Designing a nanobody against a DUF1801 domain-containing protein

The target is a DUF1801 domain-containing protein from a Chloroflexota bacterium.

Target sequence: MSDPVGEAVGDLAVELAEAIEGVASSLDPRPSRGSSDGATVWSIGGSPIASLFAASASFRVGPEIGAAARNTPDAAASPLGRDWVAFSPPRLDGHALDRLVAWFGAAYRRAR

Starting nanobody, numbered sequentially along its chain: EVQLVESGGGLVQAGGSLRLSCVASGITLGNNIMAWYRQPPGNERDWVATIYGKKRLYADSVKGRFTVSRDNAKNTLYLQMNSLEPEDTATYYCWDLLNRIWGQGTLVTVSS

Folding the sequences together gives this model.
């Protein structure tokens, strides 16, 4: 069975962006959305809390949650620093979406 | 106090249909990301369906048979289950992904 990773990554990046923005739109205050160096960035009070580059999402959850989160499937160290976790699921199923929402929620609560 | 209360479970013959409801109180569902999970007897909870914005995601095992929806006027999440099979036997739970809240569950038993 061939893996359609190339095209799926493009579609997956759109799916991830839509999911993160969907969570953001349900929060008050709503995180602002912007761009930086090819990434989409969500911020509270000018402080970044989430970043999406291609199909890799990073969430600023703090060093303790960040360290624990790296033991989770598809999670890794983020190039943005120790207080971030990078999340790169191969597809956005219900389990991946639950992880994404949990980490965005944690990043939001930390920044607020 | 935030609560999610499932109902609509019961005994049904294979090939039959059921509609589950999940009524929220203490929160407005609005555009919250919501999901259905199920726990077969003696097994772990498995993801069934997720709804956010205009998107509906389904586990492969239920695609084409189950439909997730919501009625914001009634603050209620639904799961329409058609063409039920004995393997669909489980306690079904609704889940608020952002607020991290489970309902109490409703039992569905599908007999052959």
């Amino acid at each position: 069975m061939s893996d359609p990773v190339g095209e799926a990554v493009g579609d997956l990046a759109v799916e991830l962006a839509e999911a993160i923005e969907g969570v953001a739109s349900s929060l008050d205050p709503r995180p602002s959305r912007g761009s930086s160096d090819g990434a989409t960035v969500w911020s509270i009070g000018g402080s970044p809390i989430a970043s999406l580059f291609a199909a890799s999402a990073s969430f600023r959850v703090g060093p303790e949650i960040g360290a624990a989160a790296r033991n989770t499937p598809d999670a890794a160290a983020s190039p943005l620093g120790r207080d971030w976790v990078a999340f790169s699921p191969p597809r956005l199923d219900g389990h991946a979406l639950d992880r994404l929402v949990a980490w965005f929620g944690a990043a939001y609560r930390r920044a607020r | 106090e935030v609560q999610l209360v499932e109902s609509g479970g019961g005994l049904v013959q294979a090939g039959g249909s059921l509609r589950l409801s999940c009524v929220a109180s203490g929160i407005t569902l609005g555009n919250n990301i919501m999901a259905w999970y199920r726990q077969p007897p003696g097994n772990e909870r498995d993801w069934v369906a997720t709804i956010y914005g205009k998107k509906r995601l389904y586990a492969d095992s239920v695609k084409g048979r189950f439909t997730v929806s919501r009625d914001n006027a009634k603050n209620t999440l639904y799961l329409q289950m058609n063409s039920l099979e004995p393997e669909d036997t489980a306690t079904y739970y609704c889940w608020d992904l952002l607020n991290r809240i489970w309902g109490q569950g409703t039992l569905v038993t599908v007999s052959s």

Every structure and binding effect described here is predicted by computer, and none is measured.

1. The binder's L97, in CDR3, packs against the target's L97, D98 and V101. Is predicted binding gained or reduced with L97→I? Reduced, and greatly. The model no longer places the binder on the target with confidence. Isoleucine is just as hydrophobic as leucine but branches closer to the backbone, so shape probably matters here. The starting design remains the baseline.

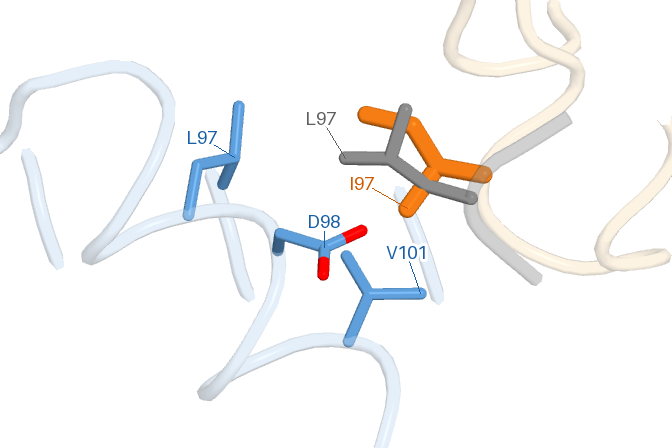
Binder mutation L97→I beside target L97, D98 and V101, with the old side chain gray, the new one orange and target residues blue. Here and below, any dashes link polar atoms that lie close in one sampled model; the description keeps to bonds found in a majority of the models.

2. Does L97→H, at the same binder position facing target L97, D98 and V101, affect how the binder binds? It seems to: predicted binding weakens, though less than with isoleucine. Histidine hydrogen-bonds to target D98 and still packs against D98 and V101, but loses target L97. The polar bond apparently does not repay the loss of leucine's hydrophobic fit, and the baseline stands.

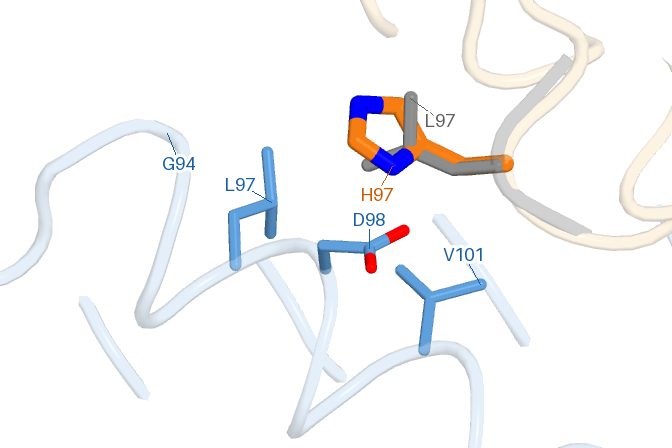
Binder mutation L97→H with target G94, L97, D98 and V101.

3. In the binder, N32 of CDR1 grazes target S26. In CDR2, T50 rests on target L97, and Y52 on target A19 and L97. What do N32→D, T50→G and Y52→L, together with L97→F in CDR3, do to binding? They are predicted to impair it severely, leaving no reliable docked structure. Much of the packing around target L97 changes at once, which may explain the loss, but no single mutation can be blamed. None is kept.

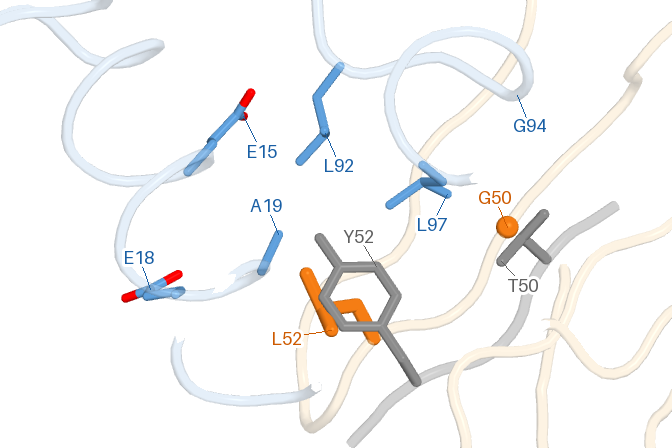
Binder mutations Y52→L and T50→G with target E15, E18, A19, L92, G94 and L97.

4. The binder's R100, in CDR3, forms a salt bridge with target D98, next to where binder L97 packs. Binder L57, in CDR2, lightly brushes target L92 and L97, as N32 does target S26. Is binding gained or reduced with N32→K, L57→F, L97→T and R100→Y? Sharply reduced, by prediction, and the binder's position becomes uncertain. Threonine branches like isoleucine and tyrosine cannot form a salt bridge, so either CDR3 mutation could contribute. The baseline is unchanged.

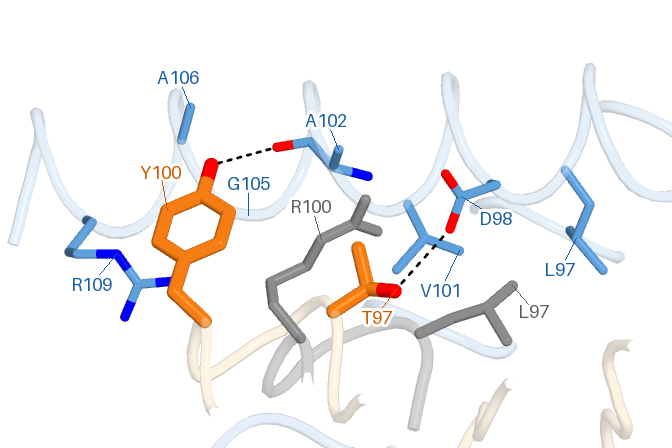
Binder mutations L97→T and R100→Y with target L97, D98, V101, A102 and R109.

5. The binder's K55, in CDR2, makes a salt bridge with target E18. Does K55→I affect binding? It seems to: predicted binding weakens greatly. Isoleucine only skims E18 and has no charge to offer its carboxylate. Since this is the only mutation, the charge pair is likely an important anchor. K55 stays.

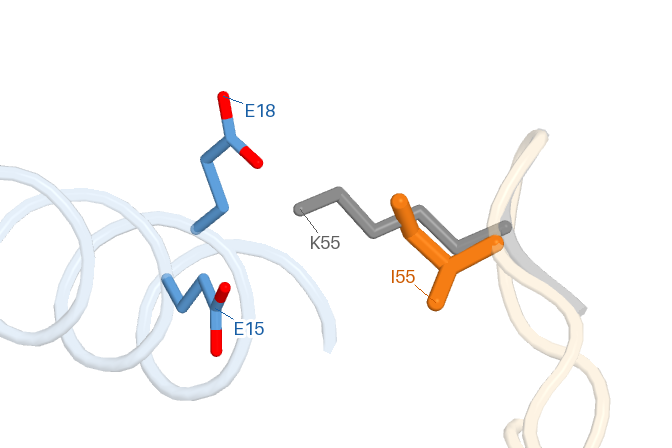
Binder mutation K55→I with target E15 and E18.

6. The binder's N99 lies in CDR3 but makes no lasting contact with the target. What does N99→L do to binding? It leaves predicted binding essentially unchanged. Leucine finds no steady partner either, so the extra hydrophobic surface presumably has nothing to bury against. The baseline keeps N99.

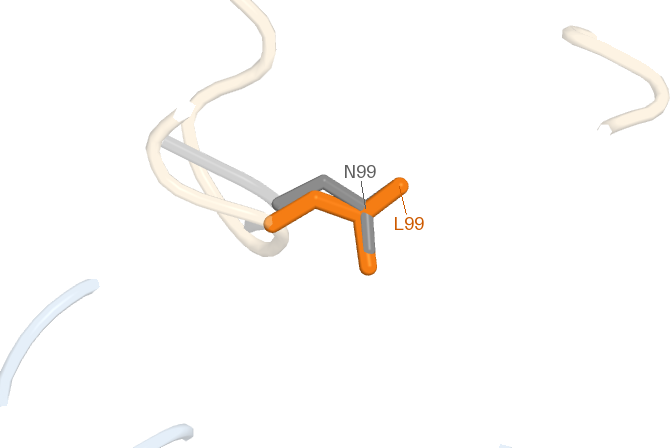
Binder mutation N99→L, with no target residue near enough to be drawn.

7. Is binding gained or reduced with R100→M, at the binder residue that pairs with target D98? The predicted binding is much reduced. Methionine is long and flexible but neutral, and it merely brushes target R109. The salt bridge is gone, and binder T50 also stops packing on target L97. This suggests that the arginine's charge helps seat the binder beyond its own contact. R100 stays.

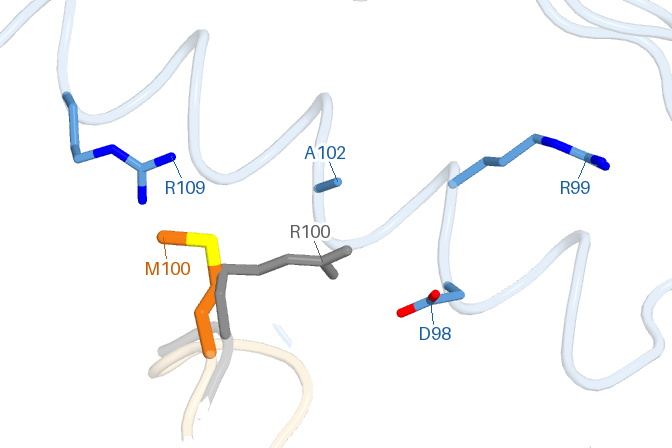
Binder mutation R100→M with target D98, R99, A102 and R109.

8. The binder's N32 makes only glancing contact with target S26. Does N32→R on its own affect binding? It seems to: predicted binding improves. Arginine likewise only grazes S26, while binder I33 gains packing on target V101 and binder L97 loses it on target L97. A small shift in seating may be involved, but the contacts do not clearly explain the gain. This variant becomes the baseline.

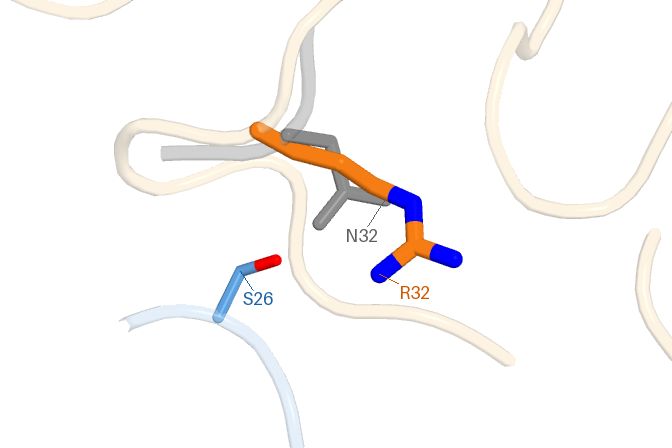
Binder mutation N32→R beside target S26.

9. The binder's W95, in CDR3, hydrogen-bonds to target D98. Binder R100 pairs with the same aspartate and rests on target A102, binder L97 packs on target D98 and V101, and binder Y52 covers target A19 and L97. What do Y52→L, W95→S, L97→F and R100→S do to binding? They impair it heavily in the prediction, with no dependable arrangement of the complex. The short serines probably cannot reach D98, although the other mutations may also hurt. The N32→R baseline stands.

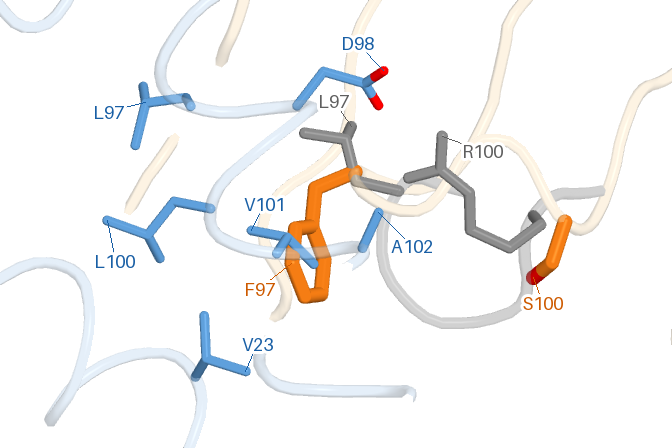
Binder mutations L97→F and R100→S, overlaid on the baseline pose, with target V23, L97, D98, V101 and A102.

10. Binder T50 now sits only loosely against target G94 and L97, while binder Y52, L97 and R100 make the contacts just described. Is binding gained or reduced with T50→I, Y52→L, L97→P and R100→Q? Greatly reduced, according to the model. Binder I50 packs on target G94 and L97, and binder L52 on target A19, G22 and V23. However, the proline retains only target V101, and the glutamine just brushes target A102. The new CDR2 packing plausibly cannot make up for the lost hold on target D98. All four mutations are dropped.

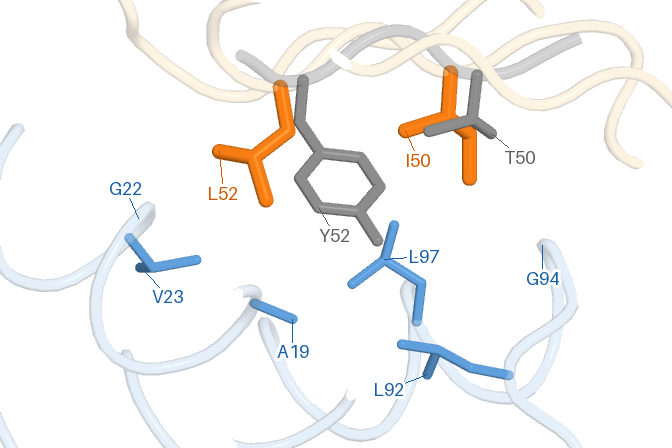
Binder mutations Y52→L and T50→I with target A19, G22, V23, L92, G94 and L97.

11. The binder's I33, in CDR1, packs against target L97 and V101. Does I33→Y affect binding? It seems to: predicted binding strengthens. Tyrosine keeps those contacts, extends to target G22 and V23, and hydrogen-bonds to the backbone of target A19. Binder L97 also regains target L97. Target G22 has no side chain, which probably leaves room for a ring that spans both target helices and anchors its hydroxyl on the backbone. Y33 joins R32 in the baseline.

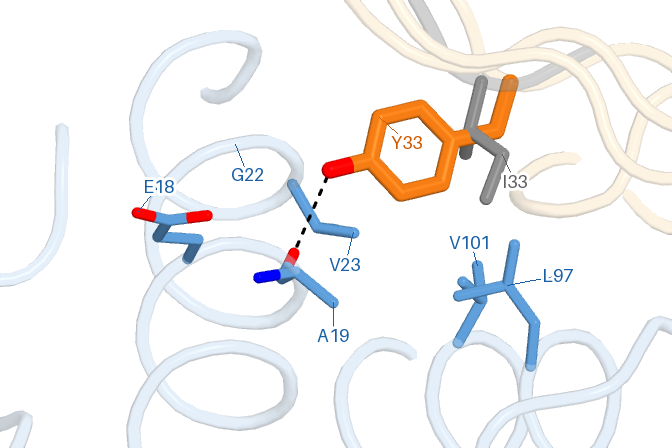
Binder mutation I33→Y with target A19, G22, V23, L97 and V101.

12. The binder's L98, in CDR3, packs on target V23, L27 and V101. Binder N31 and M34 in CDR1 and R56 in CDR2 have no steady target contact. What do N31→K, M34→I, R56→T and L98→Y do to binding? They are predicted to enhance it. Y98 keeps target L27 and V101 and trades V23 for G105, where a flat ring can lie close to the helix. K31 grazes target S26, and I34 and T56 still make no steady contact. The tyrosine is a plausible contributor, but no variant isolates it. All four mutations enter the baseline.

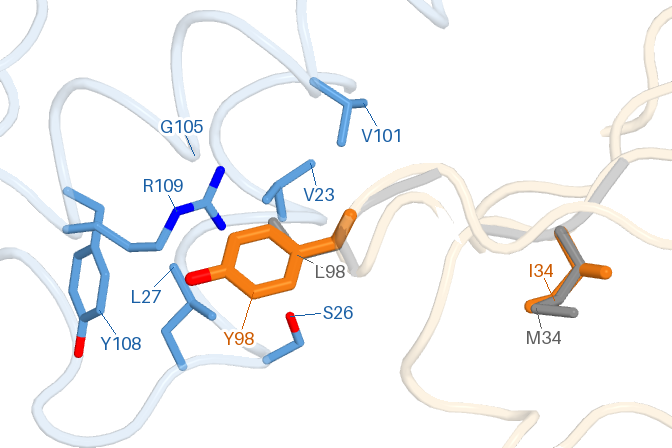
Binder mutations L98→Y and M34→I with target V23, L27, V101 and G105.

13. In this baseline, binder K31 brushes target S26 and binder L57 rests on target D93. Binder L97 packs on target L97, D98 and V101, and binder Y98 on target L27, V101 and G105. Is binding gained or reduced with K31→R, L57→K, L97→R and Y98→I? Predicted binding is strongly reduced, despite new polar contacts. Binder K57 pairs with target E15 and hydrogen-bonds to the backbone of target L92, while R31 remains peripheral. Binder I98 makes a backbone hydrogen bond to target R109 but loses L27 and G105. Binder R97 pairs with target D98, whereas binder R100 loses its bonds to D98 and sits near the like-charged target R109. Binder Y33 also leaves target G22. The new arginine at 97 may displace R100, trading an established salt bridge for repulsion. The baseline is retained.

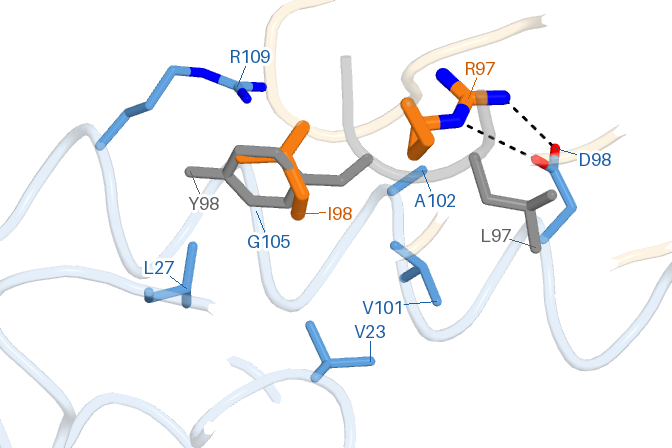
Binder mutations Y98→I and L97→R with target L27, D98, V101, A102, G105 and R109.

14. Binder Y33 spans both target helices and now hydrogen-bonds to the backbone of target A19 and V23. Binder Y52 packs on target L97, K55 pairs with target E18, and K31 grazes target S26. Do K31→T, Y33→V, Y52→W and K55→E affect binding? They seem to: predicted binding weakens drastically, and the model cannot settle on a docking position. Valine lacks tyrosine's reach and hydroxyl, and glutamate would face the negative E18. Both are likely liabilities, though their shares are unknown. Nothing is carried forward.

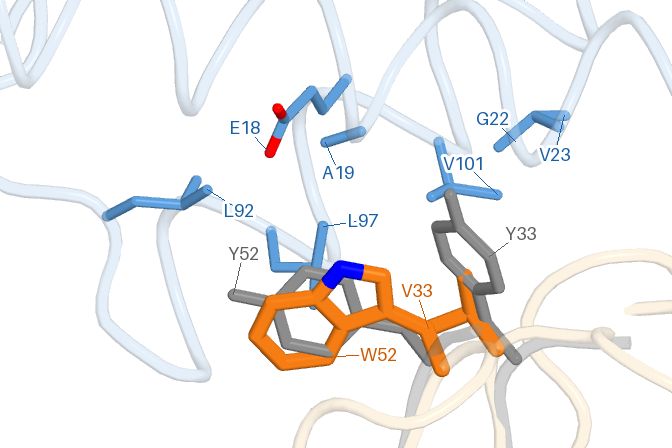
Binder mutations Y33→V and Y52→W, overlaid on the baseline pose, with target A19, G22, V23, L97 and V101.

15. Binder Y33 and Y52 both lie against target L97, binder L57 rests on target D93, and binder W95 hydrogen-bonds to target D98. What do Y33→K, Y52→I, L57→S and W95→Y do to binding? They are expected to impair it severely, and no trustworthy complex emerges. Lysine would bring a charge onto a largely nonpolar patch, and tyrosine may not reproduce the geometry of tryptophan's hydrogen bond. The effects cannot be separated, and the baseline holds.

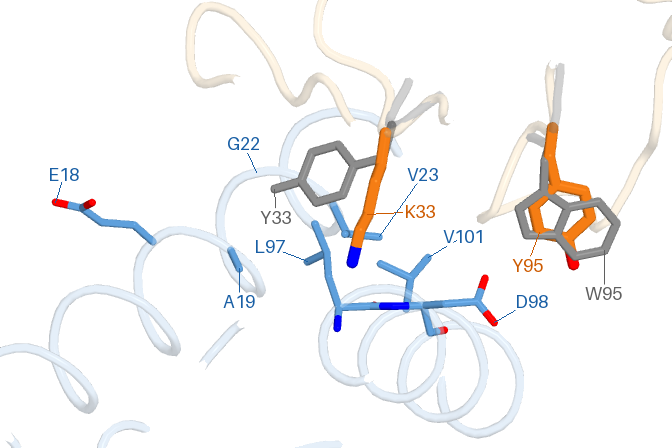
Binder mutations Y33→K and W95→Y, overlaid on the baseline pose, with target A19, G22, V23, L97, D98 and V101.

16. Binder K31 skims target S26, T50 packs on target L97, and K55 and R100 pair with target E18 and D98 respectively. Is binding gained or reduced with K31→S, T50→F, K55→H and R100→E? Greatly reduced in the prediction, with the binder's placement again uncertain. Histidine is usually neutral and glutamate would repel D98, so both salt bridges are probably lost. Phenylalanine may also crowd target L97. These mutations are discarded.

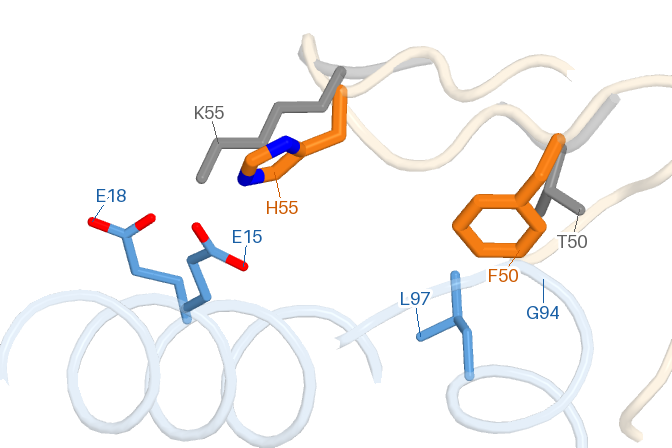
Binder mutations T50→F and K55→H, overlaid on the baseline pose, with target E15, E18, G94 and L97.

The best design is variant 12, which carries N31→K, N32→R, I33→Y, M34→I, R56→T and L98→Y. Its interface is modelled with confidence, and its predicted binding is far better than that of the starting design.

Its sequence is: EVQLVESGGGLVQAGGSLRLSCVASGITLGKRYIAWYRQPPGNERDWVATIYGKKTLYADSVKGRFTVSRDNAKNTLYLQMNSLEPEDTATYYCWDLYNRIWGQGTLVTVSS

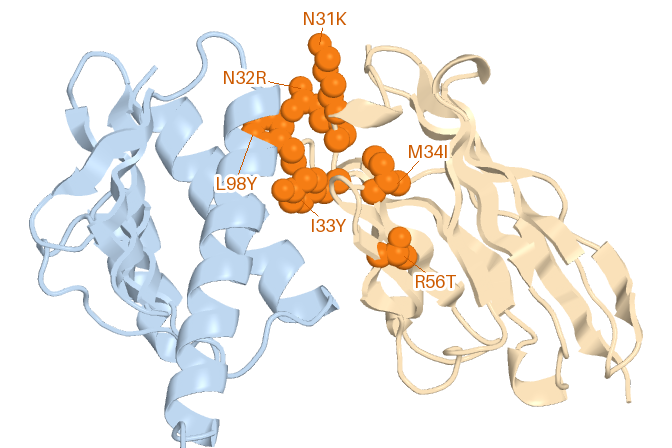
The whole final complex, with the target pale blue, the binder pale orange and the side chains that differ from the start as orange spheres.

The predictions favor a binder that covers the nonpolar patch formed by target A19, G22, V23, L27, L97 and V101 and pairs positive charges with the acids beside it. Binder K55 serves target E18, and binder R100 serves target D98, helped by a hydrogen bond from W95. Within the patch, they favor leucine at binder 97 and tyrosine at binder 33, which combines broad packing with backbone hydrogen bonds. Arginine is favored at binder 32 and hydrogen-bonds to target S26 in the best design. Tyrosine at binder 98 suits the surface around target G105, though the evidence for it comes from a group of mutations. Binder W47 rests on target G94, L57 on target D93, and T50 and Y52 on target L97, but none of these is tested alone.

The predictions argue against removing the positive charge at binder 55 or 100, and against replacing the leucine at binder 97, even with its isomer. They also caution against new polar contacts that come at the cost of existing ones, and show no benefit from a leucine at binder 99, where it has no steady partner on the target.